User: What is the target, and where does the binder sit?

Model: The target is a MafI family immunity protein from an unclassified Pseudomonas. The site combines a helical face with a loop and the start of the following helix, and a 94-residue minibinder meets it with its first and third helices. Every structure and outcome here is computed, and none is measured.

User: These are the sequences.

Target: MHHRNKDLRADFIEVLDEVSTLMSMAYEQLGPVPEDHALAQAGLENGREAVLDYVDHNEASLAFEHLLYMIDEPPLVISKKCRVVLARIATTLEMPFNE

Starting binder: NLVLSPEEAAEERERLREEVGKMLPNIEEAYAEARDYADHHPSSPEAREVLARIDSLYARLKEAYDAENFAEAAKLILDLQRAFVKYRRIVEAQ

The predicted pose of the binder on its target:
Amino acid sequence: MHHRNKDLRADFIEVLDEVSTLMSMAYEQLGPVPEDHALAQAGLENGREAVLDYVDHNEASLAFEHLLYMIDEPPLVISKKCRVVLARIATTLEMPFNE
Amino acid sequence: NLVLSPEEAAEERERLREEVGKMLPNIEEAYAEARDYADHHPSSPEAREVLARIDSLYARLKEAYDAENFAEAAKLILDLQRAFVKYRRIVEAQ
């Protein structure tokens, strides 16, 4: 089995598509974000772009950490499919992942 | 300072329809997982209370979706997200 950066990037996109949809729904429902709300934290609203920028600059470990941050801080419940993909990313990067 | 135009409101409704449709299978999966966990493990009174709220929210989500009330469905998906998180935190603390 051959692992490539484009396979890794596709895995990040698959998780980001679900995460970004949930984030978009939450921001739309909330409207103006109170300063003490979890969604006011830096790196959440622009998180998709930040994660892909890390991937595209060969910083996949930072991309993974940022993606986990986006999932944990709201927090979000993501699908089993996305949890499997996250585990695959973690294996590829030799990083820990605990569901 | 202007309110949403009819065109802007229609665009928002279509986006909500798409988002709800994308997320609904994920909510159904999370619900099935929560029910399955509850069927195989003892539940504290707090866990049972949150699960009962999850049951109610899920029933309301299916009703809203069947009625094509996508704005209500989107709100219910977010309510379910918060309830699922609470449920998982309660059961993981045991």

What does the binder mutation Asn26Glu do? Asn26, in helix 1, hydrogen-bonds to target Glu18 and rests against Ser79.

Model: It is predicted to be harmful, and no reliable binding pose emerges. A carboxylate facing target Glu18 probably replaces a hydrogen bond with repulsion. The starting binder remains the working design.

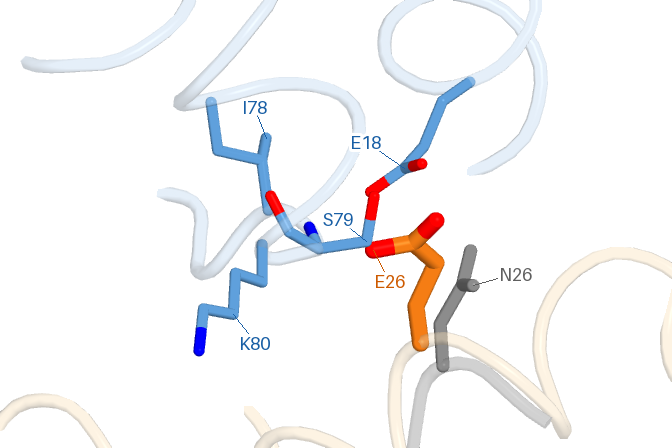
Asn26Glu overlaid on the earlier pose near target Glu18 and Ser79, with the old side chain gray, the new one orange and target residues blue. Throughout, dashed lines are the polar contacts of just the one model drawn; the text counts only contacts that most of the models share.

User: How about Ala74Asn, Leu78Val and Val85Phe together in helix 3? Ala74 grazes target Met25, Leu78 lies against Met25, Ala26 and Gln29, and Val85 meets Pro75.

Model: This design underperforms in silico, with an uncertain pose. Shortening Leu78 may cost packing, or phenylalanine may crowd the target's loop, but their effects cannot be separated.

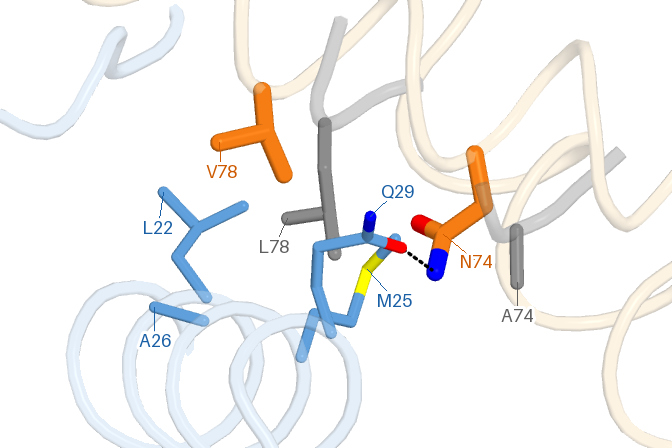
Leu78Val and Ala74Asn near target Met25, Ala26 and Gln29.

User: And Ala30Ile, Glu63Ala and Ala74Asn? Ala30, in helix 1, brushes target Val77, Ala74 brushes Met25, and Glu63, in helix 2, has no stable target contact.

Model: The modelled interaction gets much stronger, and this becomes the working design. Ile30 covers target Val77, Ile78 and Ser79, Asn74 settles against Met25, and Ala63 stays out of contact. Fuller hydrophobic packing on the loop is a plausible reason, though no mutation is isolated.

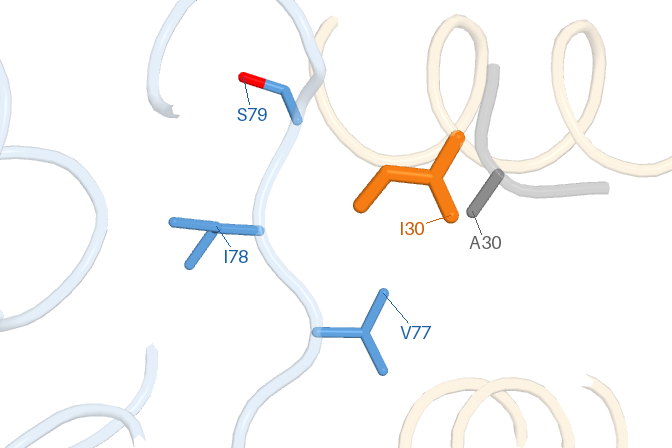
Ala30Ile beside target Val77, Ile78 and Ser79.

User: What about Gln81Val in helix 3? Gln81 contacts target Leu22 and Val77 and hydrogen-bonds to the Val77 backbone.

Model: It is far inferior by the score and has no dependable pose. Valine is shorter and lacks an amide, so it presumably cannot anchor that backbone.

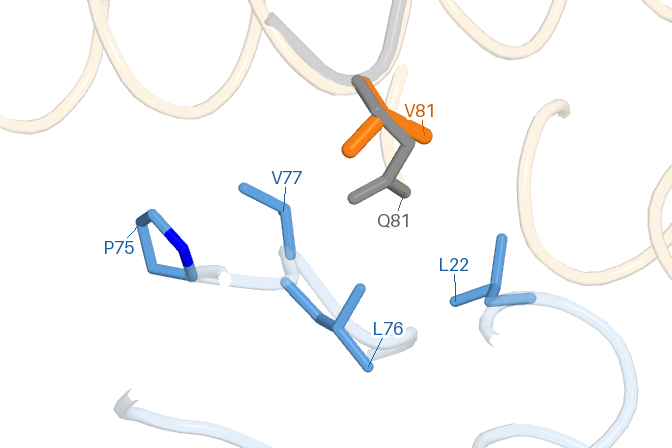
Gln81Val overlaid on the earlier pose near target Leu22 and Val77.

User: Ile77, also in helix 3, leans on target Met25. How does Ile77Val fare?

Model: The mutation is predicted to be harmless, with no gain, so Ile77 stays. Valine still reaches target Met25, although binder Met23 loses touch with it. The extra carbon seems dispensable.

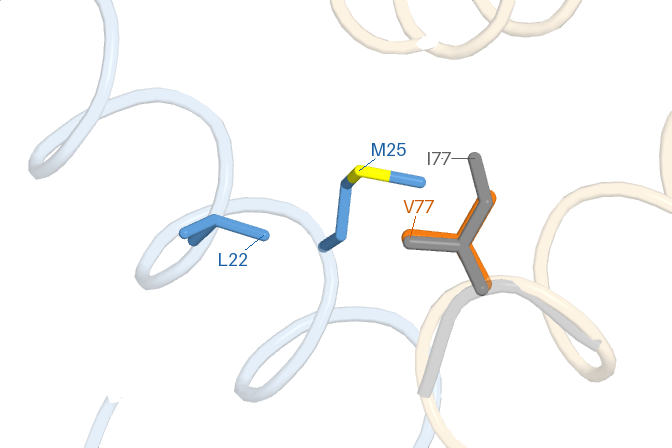
Ile77Val beside target Leu22 and Met25.

User: What happens with Met23Arg? Met23, in helix 1, nestles among target Glu18, Thr21, Leu22 and Met25.

Model: The design underperforms badly in silico and cannot be placed with confidence. Despite the nearby glutamate, a large charged group probably fits poorly against the nonpolar Leu22 and Met25.

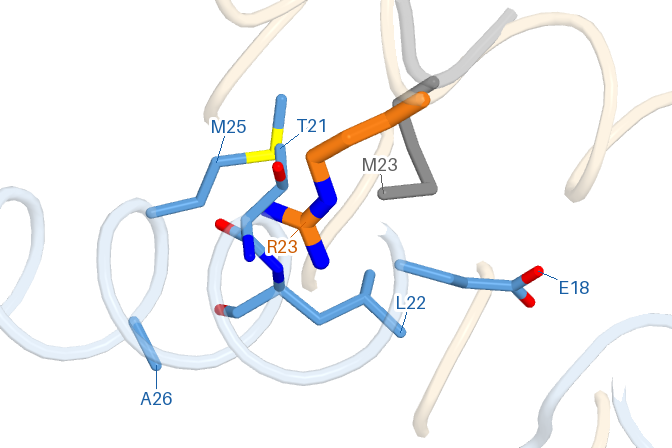
Met23Arg overlaid on the earlier pose near target Glu18, Thr21, Leu22 and Met25.

User: And Glu29Lys in helix 1? Glu29 touches target Lys80 and hydrogen-bonds to the Lys81 backbone.

Model: The modelled interaction gets much weaker, leaving the pose unresolved. Lysine cannot accept that hydrogen bond, and the two target lysines likely repel it.

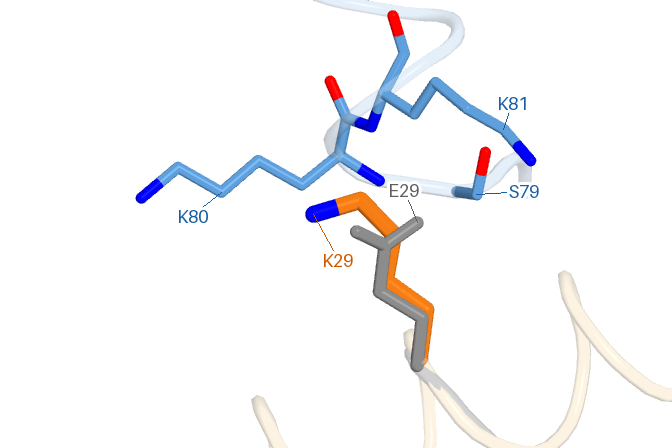
Glu29Lys overlaid on the earlier pose near target Lys80 and Lys81.

User: What does Asn26Ile do, given that Asn26 hydrogen-bonds to target Glu18 and contacts Ser79?

Model: By the score it is about level, and Asn26 is retained. Isoleucine lies against target Glu18, Thr21 and Leu22, while binder Met23 loses Glu18 and Leu22. New packing may offset the missing hydrogen bond, suggesting that the earlier glutamate's problem is its charge.

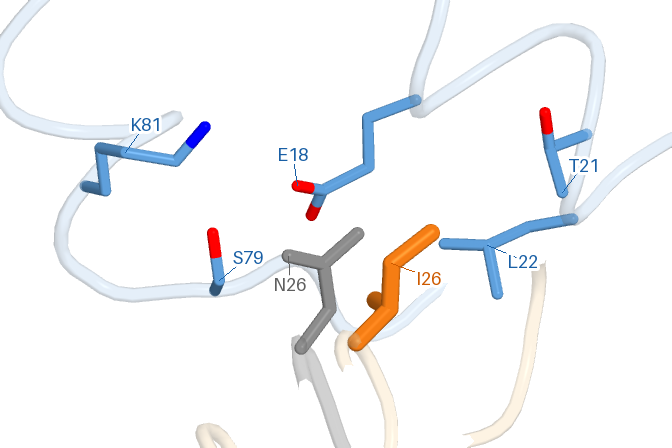
Asn26Ile beside target Glu18, Thr21 and Leu22.

User: How about Glu19Tyr in helix 1? Glu19 hydrogen-bonds to target Ser24, touches Met25 and sits near the like-charged Glu28.

Model: This is predicted to be very harmful, and no convincing pose appears. The aromatic ring may be too bulky to fit against the target's helix.

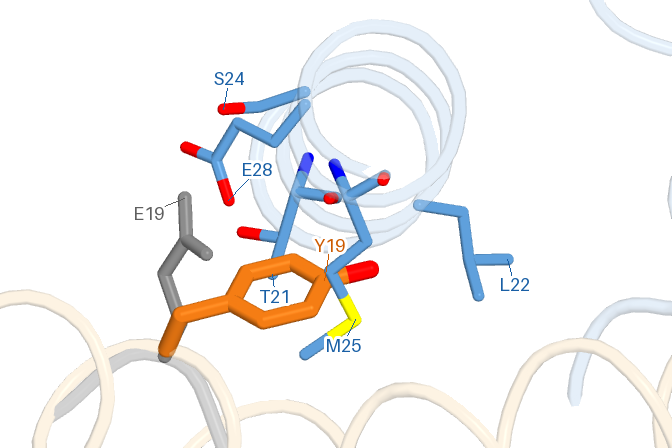
Glu19Tyr overlaid on the earlier pose near target Ser24, Met25 and Glu28.

User: Ile30 covers target Val77, Ile78 and Ser79. What is the effect of Ile30Leu?

Model: The design is far inferior by the score. Leucine touches the same residues, so the contacts do not explain the drop. Isoleucine's branching near the backbone may fit the loop more closely.

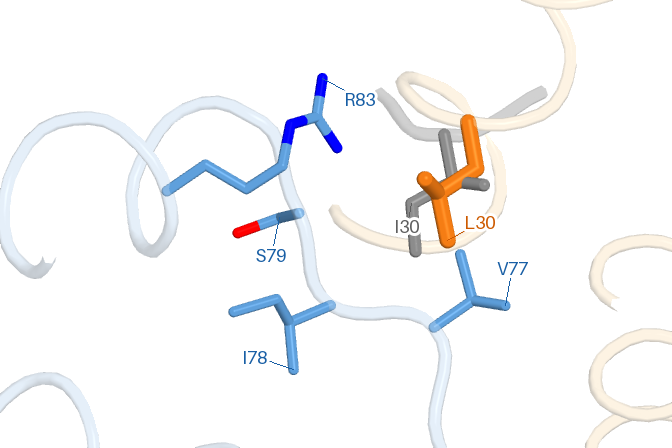
Ile30Leu beside target Val77, Ile78 and Ser79.

User: What about Glu19Val, Met23Gly and Glu29Gln together? Glu19 meets target Ser24 and Met25, Met23 contacts Glu18, Thr21, Leu22 and Met25, and Glu29 engages Lys80 and Lys81.

Model: The modelled interaction barely changes, and the working design stands. Val19 rests on target Met25 and Glu28, Gly23 only skims Thr21 and Met25, and Gln29 skims Ser79. Binder Glu33 trades its salt bridge with target Arg83 for a hydrogen bond to the Lys80 backbone. Relief of repulsion at position 19 may balance the losses.

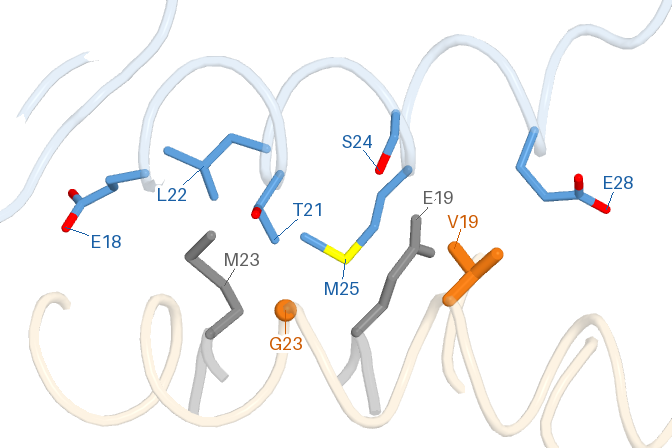
Glu19Val and Met23Gly near target Thr21, Met25 and Glu28.

User: And Glu19Ala alone, replacing the glutamate that bonds to target Ser24 and lies by Met25 and Glu28?

Model: It outperforms the working design in silico and takes its place. Alanine keeps the contact with target Met25, and binder Asn74 gains a hydrogen bond to that residue's backbone. Removing a charge beside target Glu28 without adding bulk probably outweighs the lost Ser24 bond, although binder Glu12 now lies near Glu28.

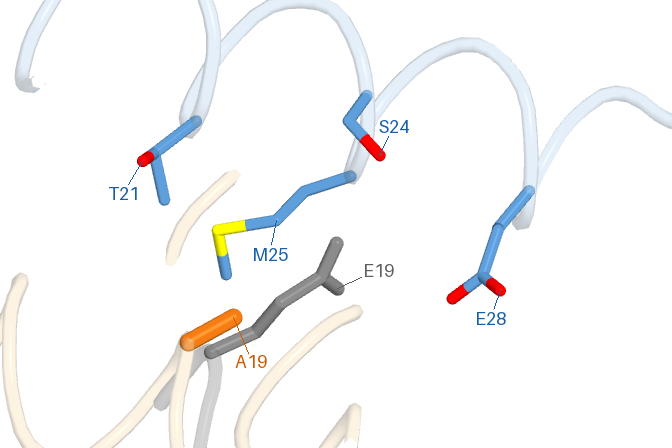
Glu19Ala beside target Ser24, Met25 and Glu28.

User: How does Glu29Lys fare in this background? Glu29 still contacts target Lys80 and the Lys81 backbone.

Model: Again it is predicted to be very harmful, with no trustworthy pose. The repeat supports the inference that this lysine-rich spot disfavors positive charge.

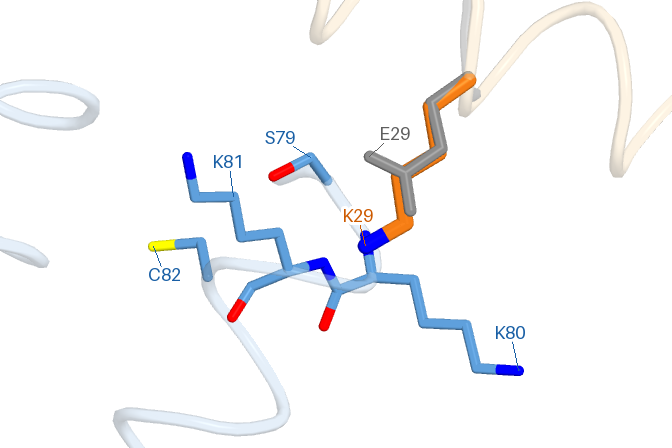
Glu29Lys overlaid on the earlier pose near target Ser79, Lys80 and Lys81.

User: And Glu29Asp, at that same contact with target Lys80 and Lys81?

Model: It is superior by the score and is carried forward. Asp29 sits against target Ser79 and hydrogen-bonds to the backbones of both Lys80 and Lys81, while binder Asn74 adds a bond to target Gln29. The shorter side chain seems to position its carboxylate well for the free backbone NH groups typical of a helix's first turn.

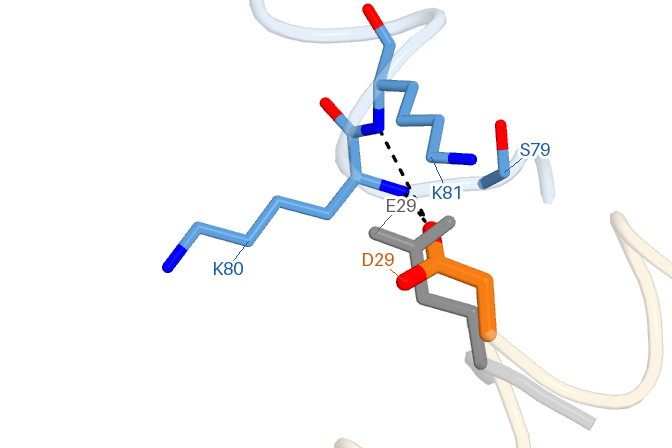
Glu29Asp beside target Ser79, Lys80 and Lys81.

User: What about Glu12Met, Ile30Arg and Gln81His? Glu12, in helix 1, is near target Glu28, Ile30 covers Val77 through Ser79, and Gln81 contacts Leu22 and bonds to the Val77 backbone.

Model: The combination underperforms severely in silico, and its pose is uncertain. Positions 30 and 81 are both sensitive to single mutations, so either could be responsible. The effect of Glu12Met is unknown.

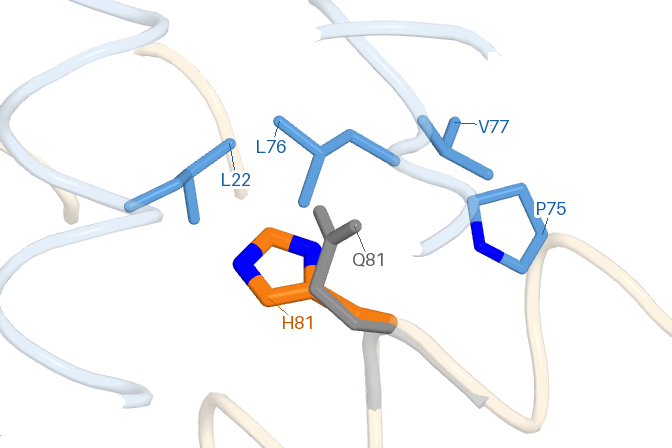
Gln81His overlaid on the earlier pose near target Leu22 and Val77.

User: Glu33, in helix 1, forms a salt bridge with target Arg83. What does Glu33Arg do?

Model: The modelled interaction gets far weaker, with no settled pose. The reversal likely turns attraction into repulsion between two arginines.

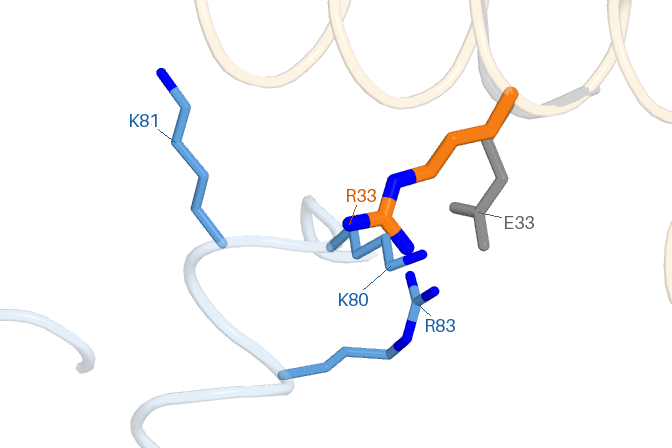
Glu33Arg overlaid on the earlier pose near target Lys80, Lys81 and Arg83.

User: And Ala32Asp, Ile77Val and Val85Ala? Ala32, in helix 1, has no lasting target contact, Ile77 touches target Met25, and Val85 meets Pro75 and Val77.

Model: Together they are predicted to be harmless, with no advantage, and are not kept. Asp32 makes no steady contact, Val77 still meets target Met25, and Ala85 only grazes target Val77. Binder Asp29 gains contact with target Lys80, perhaps offsetting the reduced packing.

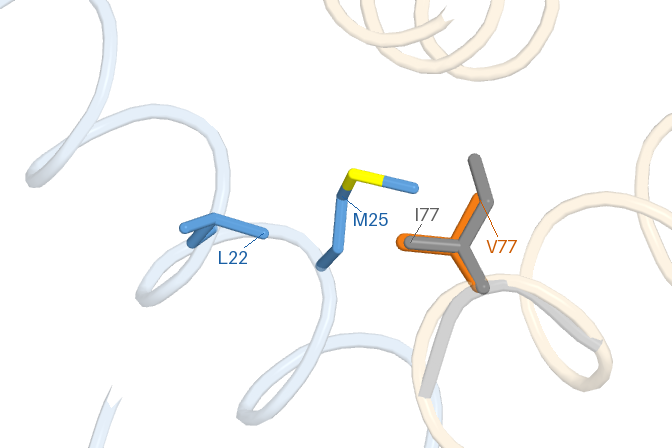
Ile77Val near target Leu22 and Met25.

User: Which design is best overall?

Model: The one carrying Glu19Ala, Glu29Asp, Ala30Ile, Glu63Ala and Ala74Asn. It is far superior to the start by the score, and its interface is predicted with confidence.

Final binder: NLVLSPEEAAEERERLREAVGKMLPNIEDIYAEARDYADHHPSSPEAREVLARIDSLYARLKAAYDAENFAEANKLILDLQRAFVKYRRIVEAQ

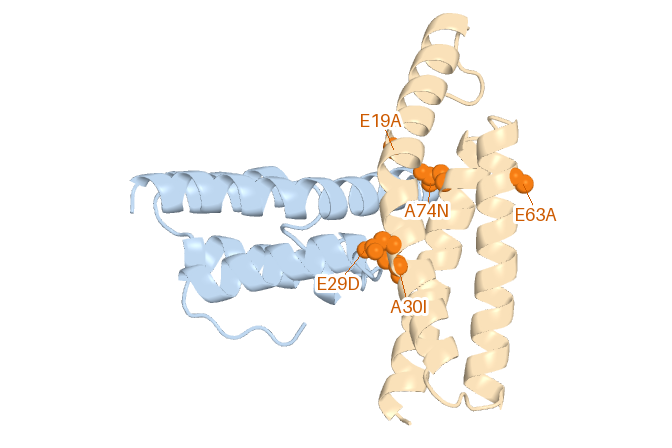
The final complex, with the target pale blue, the binder pale orange and side chains that differ from the start as orange spheres.

User: So what does this target want from a binder?

Model: Along the target's loop and following helix, the predictions favor isoleucine at binder position 30 over Val77 to Ser79, glutamine at 81 for the Val77 backbone, aspartate at 29 for the Lys80 and Lys81 backbones, and glutamate at 33 opposite Arg83.

Around target Met25, they favor a small, uncharged residue at binder position 19. Met23, Asn74 and Leu78 complete that contact, though their individual contributions are less certain. Binder position 77 accepts isoleucine or valine, and 26 accepts asparagine or isoleucine.

They disfavor positive charge at binder positions 23, 29 and 33, glutamate at 26, tyrosine at 19, valine at 81, and even the subtle change to leucine at 30.